# Side-chain edits in a minibinder against a DUF3861 protein

The target is a DUF3861 domain-containing protein from Pseudomonadota. The site is mostly helical, with a methionine-rich hydrophobic surface bordered by lysines, arginines and a few acidic residues.

Target sequence: MKQHQFRLTLEHLADKDGHPVSAEPLVFDAPNHDNIFDIVKRMEQREGFTPEMAQRFAVGLKLMGEVMMEHKEHPLFAELKPHFMEIMKAVKRG

Starting 85-residue binder: MLKIKVILEDDEFVYVFEFIQTGEYKFTVYITDYDKSGELLIEAEVEVEIYGVDLSSDEALKEAATDALFKMQVVHADKIIEYAN

Computed backbone of the complex, before any changes:
Amino acid sequence: MKQHQFRLTLEHLADKDGHPVSAEPLVFDAPNHDNIFDIVKRMEQREGFTPEMAQRFAVGLKLMGEVMMEHKEHPLFAELKPHFMEIMKAVKRG
Amino acid sequence: MLKIKVILEDDEFVYVFEFIQTGEYKFTVYITDYDKSGELLIEAEVEVEIYGVDLSSDEALKEAATDALFKMQVVHADKIIEYAN
């Protein structure tokens, strides 16, 4: 198996007015070539990043990139590919 | 064993690709990333599938290299993030 196996659980804790929400969580499996935990830790070392910023940005980046690569023939992902590559160039600049 | 070298360049970086055939349609692509001064920044490898039509022209080779670079950015994001730190 060439991918780490992750499961994500997204809980909707409160609406935008602060009222608790009791909806079922969104649960899905998200395999990834990288150990996303290590990616988050590396992103935390970036100047100006808090742990929360690193968690949200790195997890989002890895999830989006993996699905775009796995389904690169989908018209949306083909359109977004050059833009994702520019995002990664920006990440590389530091 | 088929071995092909491709060089791509954008406004900031130079990328050198070595495609090494490892099966009928399988290649290992070694990707070396340099700045404009020639300093080595990142080394990585990816496995790709390449068919004969993808090797038939300079344009097809550049497209295959661009796809390999995209795969490297996704699969080896840790190297890019570590370099930036």
């Amino acid at each position: 198996m060439k991918q780490h196996q992750f499961r994500l659980t997204l809980e909707h804790l409160a609406d935008k007015d602060g009222h608790p929400v009791s909806a079922e969580p969104l649960v899905f499996d998200a395999p990834n070539h990288d150990n996303i935990f290590d990616i988050v830790k590396r992103m935390e070392q970036r100047e100006g990043f808090t742990p929360e910023m690193a968690q949200r940005f790195a997890v989002g980046l890895k999830l989006m990139g993996e699905v775009m690569m796995e389904h690169k023939e989908h018209p949306l992902f083909a359109e977004l590919k050059p833009h994702f590559m520019e995002i990664m160039k920006a990440v590389k600049r530091g | 064993m088929l071995k092909i070298k491709v060089i791509l360049e954008d406004d900031e970086f130079v990328y050198v690709f070595e495609f090494i055939q490892t099966g009928e349609y399988k290649f290992t692509v070694y990707i070396t990333d340099y700045d404009k001064s020639g300093e080595l920044l990142i080394e990585a490898e990816v496995e790709v599938e390449i068919y004969g039509v993808d090797l038939s022209s300079d344009e097809a080779l550049k497209e295959a290299a661009t796809d390999a670079l995209f795969k490297m950015q996704v699969v080896h994001a840790d190297k890019i993030i570590e370099y930036a730190n």

All structures and effects on binding described here are computed, not measured. Each mutant is built on and compared with the best design so far, called the parent, and its edits are carried forward only where stated.

## 1. E12D+K71E+A77L

Binder Glu12 forms salt bridges with target Lys89 and Arg93, while binder Lys71 and Ala77 touch target Met69 and Lys62, respectively. Bearing these substitutions, the binder is predicted to bind less strongly.

Leu77 reaches target Ile39, Leu61 and Met88, and Glu71 pairs with target Lys72. However, the shorter Asp12 keeps only its Arg93 bridge, and binder Val74 and Ile80 lose hydrophobic contacts, which may outweigh the gains.

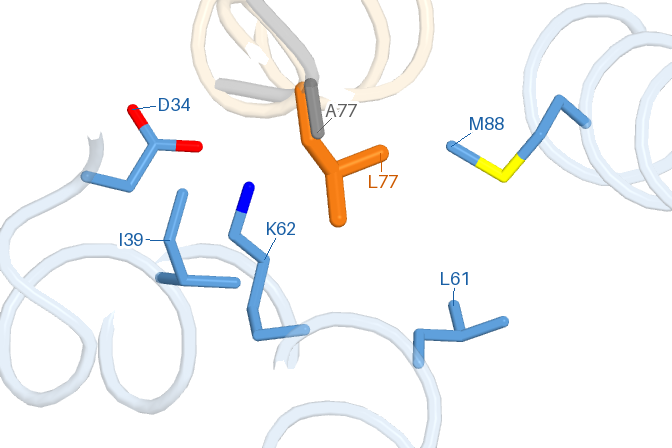
A77L beside target Ile39, Leu61, Lys62 and Met88, with the old side chain gray, the new one orange and target residues blue. The close-ups each come from a single predicted structure, whose polar contacts are dashed; the discussion ignores those that don't recur across predictions.

## 2. E39K+A84G

Binder Glu39, in a loop, has no steady target contact; Ala84, at the helix end, rests against target Lys92. Relative to the parent, the pair makes the modelled interaction stronger and is carried forward.

Lys39 stays off the interface, and Gly84 only grazes the target. Binder Ile42, Ile80 and Asn85 gain contacts with target Lys92, Val91 and Arg46, respectively, so losing the methyl group may let its neighbors settle closer.

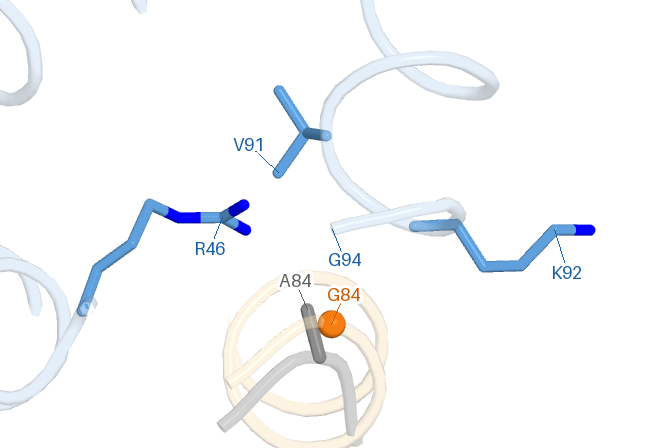
A84G with target Arg46, Val91, Lys92 and Gly94.

## 3. A64L+I80F

In the binder helix, Ala64 lies off the interface and Ile80 contacts target Met88, Val91 and Lys92. Predicted affinity rises with these edits, and the mutant becomes the parent.

Leu64 makes no steady contact. Phe80 lies against Met88 and Lys92, while binder Ile81 takes over Val91 and gains a backbone hydrogen bond to target Arg46. A flat ring plausibly suits the flexible methionine and lysine chains.

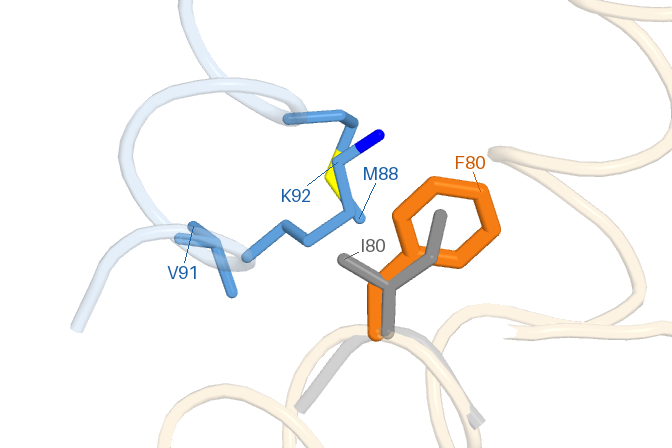
I80F with target Met88, Val91 and Lys92.

## 4. F13S+Y25N+Q73M

Binder Phe13 leans on target Lys89 and Lys92, and Tyr25 lies off the interface. Gln73 touches target Met85 and Met88 and hydrogen-bonds to the Met85 backbone. There is reason to expect stronger binding from these edits, and all three are kept.

Ser13 hydrogen-bonds to Lys92, and Asn25 makes no steady contact. Met73 gives up the hydrogen bond but still meets both methionines. Each interface edit arguably matches its surroundings better, although their effects cannot be separated.

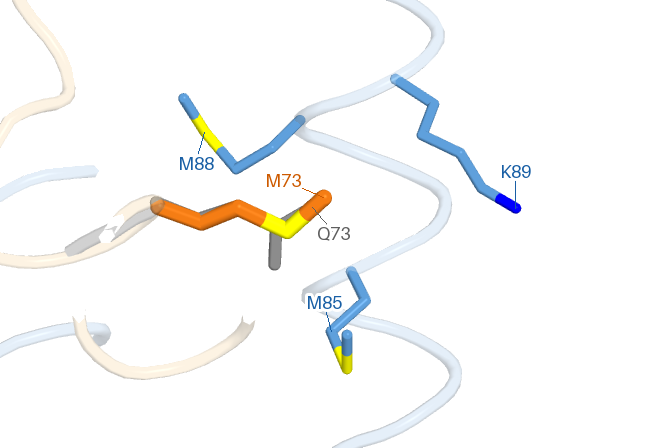
Q73M with target Met85, Met88 and Lys89.

## 5. E12K+D78E

Binder Glu12 pairs with target Arg93; Asp78 pairs with target Arg42 but lies near the like-charged target Asp34. With both substitutions, the binder is expected to bind far less strongly.

Lys12 loses steady contact, as befits a positive charge facing arginine. Glu78 stays near Asp34 yet no longer bridges to Arg42. Two lost salt bridges probably contribute to the decline.

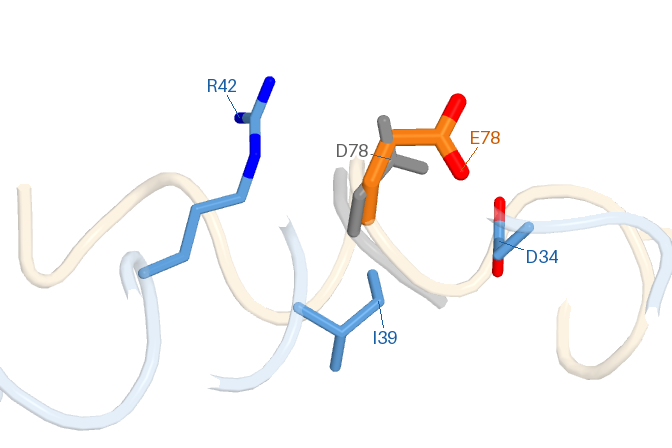
D78E with target Asp34, Ile39 and Arg42.

## 6. V74L+F80V+I81A

Binder Val74 sits against target Gly65, Met69 and Phe84, Phe80 against target Met88 and Lys92, and Ile81 against target Arg42, Met43 and Val91. Compared with the parent, the predicted interaction is much weaker.

No reliable binding arrangement emerges, so new contacts cannot be assigned. Shrinking two hydrophobic side chains while enlarging a third may spoil the fit of the helix.

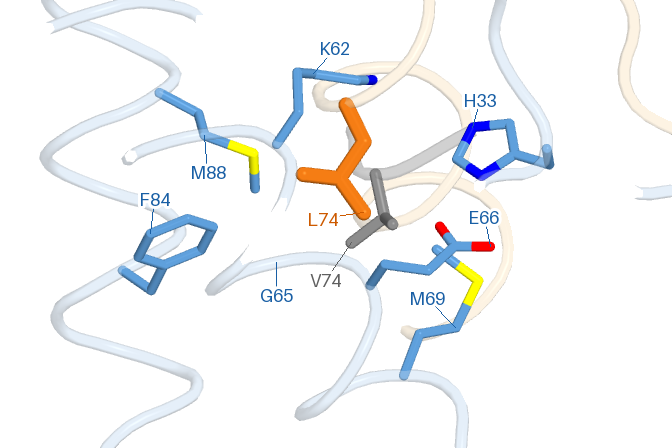
V74L with target Lys62, Gly65, Met69 and Phe84.

## 7. L41I+I42L+I81L

On a binder strand, Leu41 grazes target Lys92 and Ile42 rests on it; Ile81 contacts target Arg42, Met43 and Val91. Computed affinity falls sharply.

Leu42 only brushes Lys92. Leu81 shifts toward target Met88 and Lys92, giving up Arg42, Met43 and the Arg46 hydrogen bond. Each edit swaps one isomer for another, which suggests that branching matters as well as hydrophobicity.

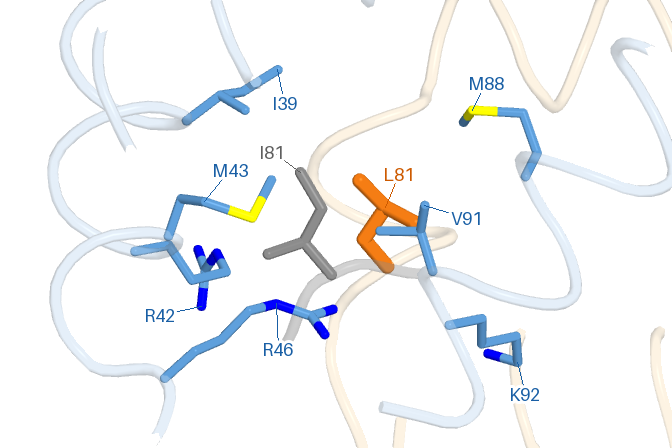
I81L with target Arg42, Met43, Arg46, Met88, Val91 and Lys92.

## 8. F70E+I81W

Binder Phe70 spans target Met68, Met69, Lys81, Phe84 and Met85, while Ile81 occupies the target's Met43 and Val91 patch. These edits are expected to make binding much weaker.

Glu70 forms a salt bridge with Lys81 but abandons Met68, Met69 and Phe84. Trp81 reaches widely, including to target Ile39 and Leu61, but loses Arg42 and Arg46. Its extra reach apparently cannot offset these losses and a charge placed on a hydrophobic surface.

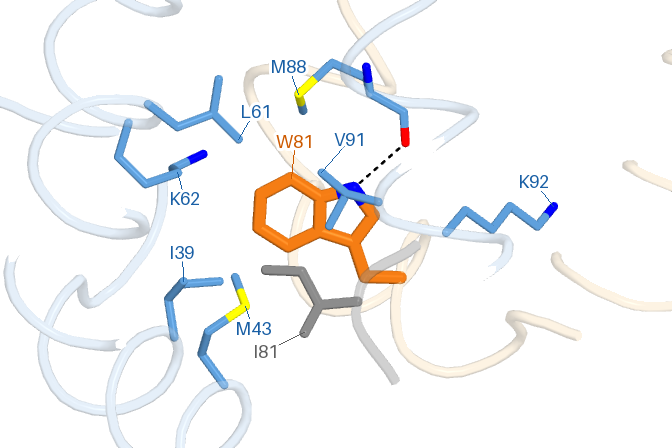
I81W with target Ile39, Met43, Leu61, Met88, Val91 and Lys92.

## 9. F80I+G84A

Binder Phe80 contacts target Met88 and Lys92, and Gly84 skims the target's C-terminus. With both starting residues restored, the binder is predicted to bind less strongly.

Ile80 keeps the same partners and Ala84 touches Lys92, but binder Ile81 and Asn85 lose their hydrogen bonds to target Arg46. This supports a role for at least one of the two positions in seating the helix end.

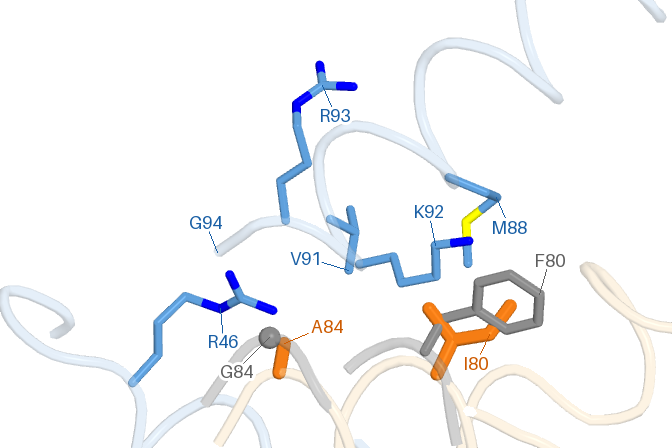
F80I+G84A with target Arg46, Met88, Val91 and Lys92.

## 10. L41I+A77E+D78M

Binder Leu41 grazes target Lys92, Ala77 lightly touches target Asp34, Lys62 and Met88, and Asp78 bridges to target Arg42. Relative to the parent, the modelled interaction is far weaker.

The binder shifts position, and neither Ile41 nor Met78 holds a steady contact. Glu77 hydrogen-bonds to target His4 and Asn35 but approaches target Asp34 and Asp38. Repulsion there may contribute, as may the loss of the salt bridge from binder Asp33 to Lys92.

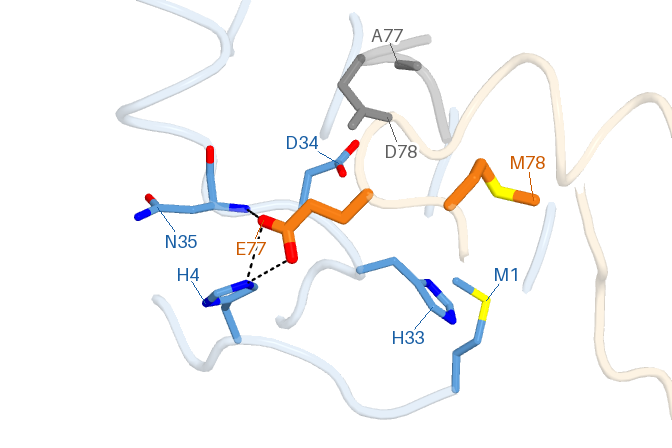
A77E+D78M with target His4, Asp34 and Asn35, the old binder laid onto the new pose.

## 11. I42L+Y83G

Binder Ile42 and Tyr83 both press against target Lys92. Predicted affinity drops with this pair of edits.

Leu42 and Gly83 hardly reach the lysine, and binder Ser13 loses its hydrogen bond to it. Lys92 seems to need nonpolar support along its chain as well as partners for its charged tip.

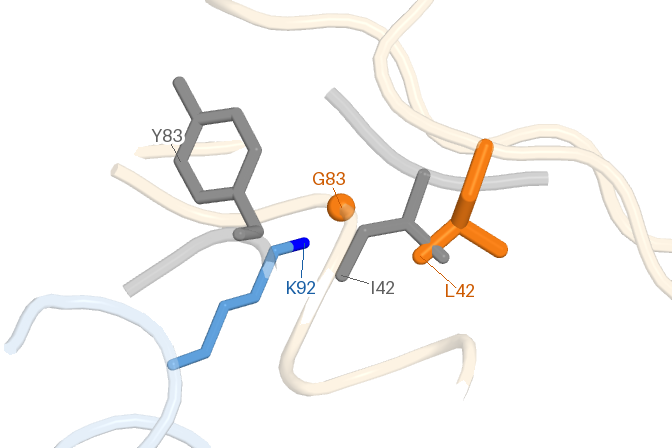
Y83G+I42L with target Lys92.

## 12. E12Q+Y15F

Binder Glu12 forms a salt bridge with target Arg93, and Tyr15 brushes target Lys89 and Lys92. There is reason to expect weaker binding from this mutant.

Gln12 only skims Arg93, and Phe15 remains peripheral. Glutamine has roughly the shape of glutamate without the charge, so the missing salt bridge is the likelier cause.

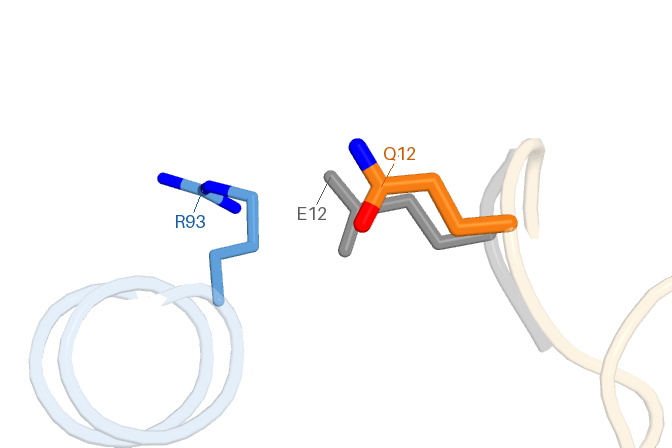
E12Q with target Arg93.

## 13. T32E+Y51K+D78G

Binder Thr32 and Tyr51 have no steady target contacts, while Asp78 lies between target Arg42 and Asp34. Bearing these substitutions, the binder is predicted to bind more strongly and becomes the parent.

Glu32 and Lys51 remain off the interface. Gly78 trades the salt bridge for a backbone hydrogen bond to Arg42, and binder Asp11 regains a bridge to target Lys89. Relief of repulsion from Asp34 may help, but Met78 also removed the charge in mutant 10, so small size or the accompanying edits may matter too.

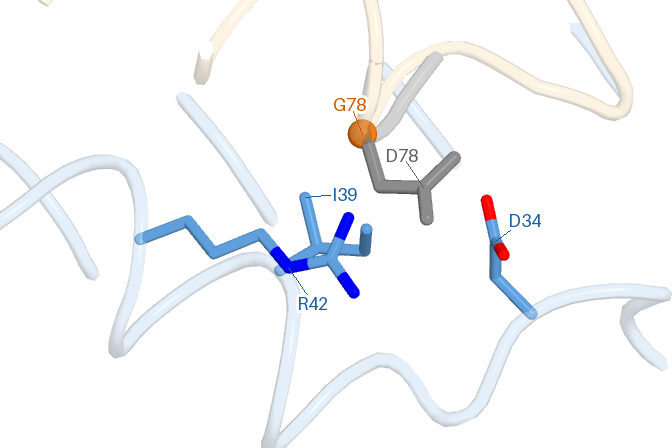
D78G with target Asp34, Ile39 and Arg42.

## 14. D33N+V74I+V75I

Binder Asp33 bridges to target Lys92, Val74 contacts target Gly65, Met69 and Phe84, and Val75 contacts target His33 and Met69. Against the parent, the computed interaction is weaker.

Both isoleucines keep the valines' partners, while Asn33 retains only a hydrogen bond to Lys92. The lost charge is a plausible cause, although crowding is also possible, since binder Phe70 loses Met69.

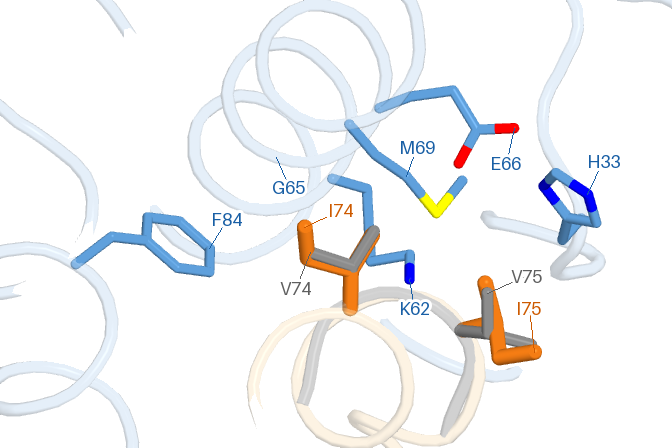
V74I+V75I with target His33, Gly65, Met69 and Phe84.

## 15. K71V+I81M

Binder Lys71 touches target Met69; Ile81 contacts target Arg42, Met43 and Val91 and hydrogen-bonds through its backbone to Arg46. Predicted affinity falls steeply.

Val71 keeps Met69. Met81 meets only target Ile39 and Met43, and binder Asn85 loses its hydrogen bonds to Arg42 and Arg46. An unbranched chain may anchor the helix end less well.

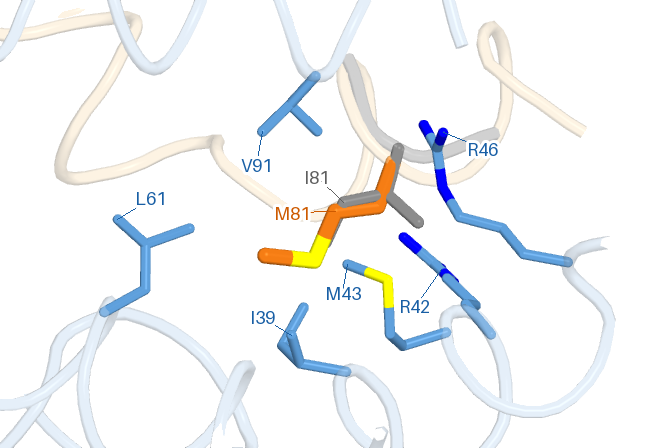
I81M with target Ile39, Arg42, Met43, Arg46 and Val91.

## 16. V75K+I81L

Binder Val75 rests on target His33 and Met69, and Ile81 on target Arg42, Met43 and Val91. These edits are expected to weaken binding greatly.

Both new side chains keep those partners, and Leu81 adds target Ile39, so their packing does not explain the outcome. Binder Leu81 and Asn85 do lack hydrogen bonds to target Arg46, again hinting at a poorly seated helix end.

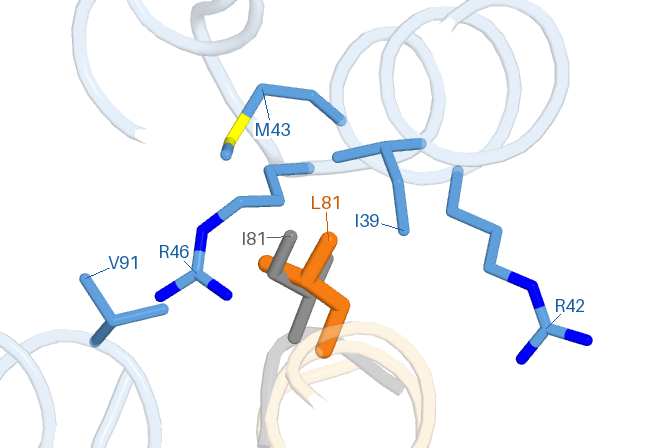
I81L with target Ile39, Arg42, Met43, Arg46 and Val91.

## 17. E47Y+F80K

Binder Glu47 grazes target Met1, and Phe80 lies against target Met88 and Lys92. With these substitutions, the binder is predicted to bind far less strongly.

The model cannot place the binder with confidence. Lys80 would put a positive charge beside a methionine and another lysine, a likely mismatch, though Tyr47 may also contribute.

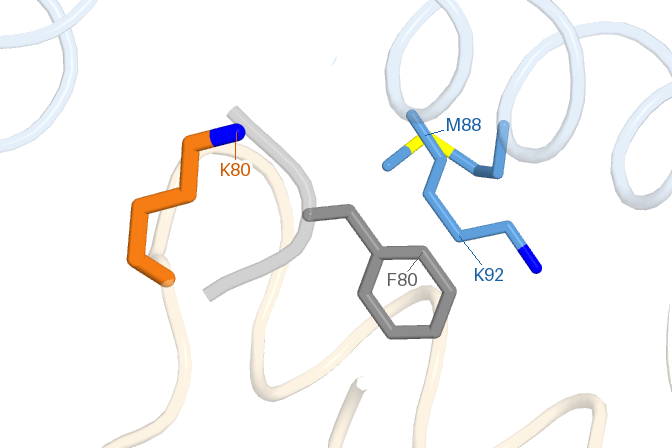
F80K with target Met88 and Lys92, the mutant laid onto the parent's pose.

## 18. E82K+G84S

Binder Glu82 brushes target Arg42, and Gly84 skims target Arg46 and the C-terminus. Relative to the parent, the modelled interaction is much weaker.

Lys82 meets target Lys92, and Ser84 has no steady contact. Binder Tyr83 moves from Lys92 to Arg42, and Ile81 loses its Arg46 hydrogen bond. Added positive charge, a side chain at position 84, or both may displace the helix end.

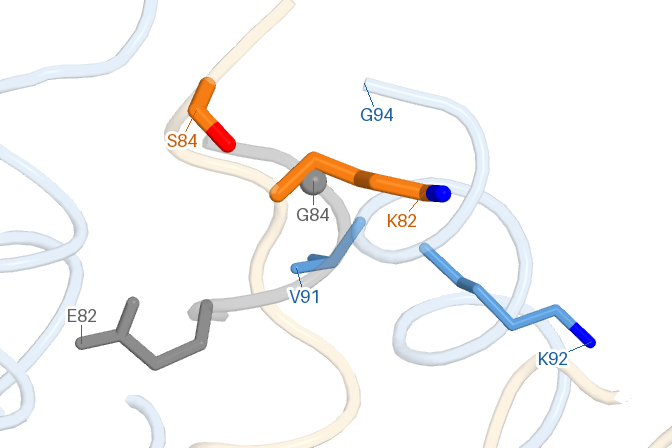
E82K+G84S with target Val91, Lys92 and Gly94, the old binder laid onto the new pose.

## The final design and what the target favors

The best design is mutant 13, which accumulates F13S+Y25N+T32E+E39K+Y51K+A64L+Q73M+D78G+I80F+A84G. Its interface is confidently modelled, and it is predicted to bind far more strongly than the starting design.

Final sequence: MLKIKVILEDDESVYVFEFIQTGENKFTVYIEDYDKSGKLLIEAEVEVEIKGVDLSSDEALKELATDALFKMMVVHAGKFIEYGN

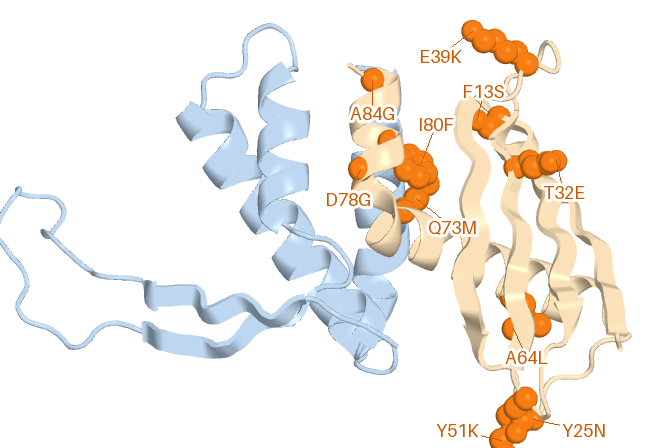
The final complex, with the target pale blue, the binder pale orange and side chains that differ from the start as orange spheres.

Because edits came in groups, preferences at single positions are inferences. The predictions favor a hydrophobic binder helix: aromatic Phe70 across target Met68, Met69, Phe84 and Met85, Met73 against target Met85 and Met88, compact valines at 74 and 75, and Phe80 over target Met88. They also favor branched Ile81 against target Met43 and Val91, since every mutant replacing it has much weaker predicted binding. Glycines at binder positions 78 and 84 accompany a helix end that hydrogen-bonds to target Arg42 and Arg46.

At the target's basic edge, the predictions favor acidic binder residues: Asp10 and Asp11 for Lys89, Glu12 for Arg93, and Asp33 for Lys92. Binder Ser13, Ile42 and Tyr83 further enclose Lys92.

The predictions disfavor neutralizing or reversing those charges, placing charge at binder positions 70 or 80, adding acids near target Asp34, and reshaping the helix end at the cost of its hydrogen bonds, even when the new side chain touches more of the target.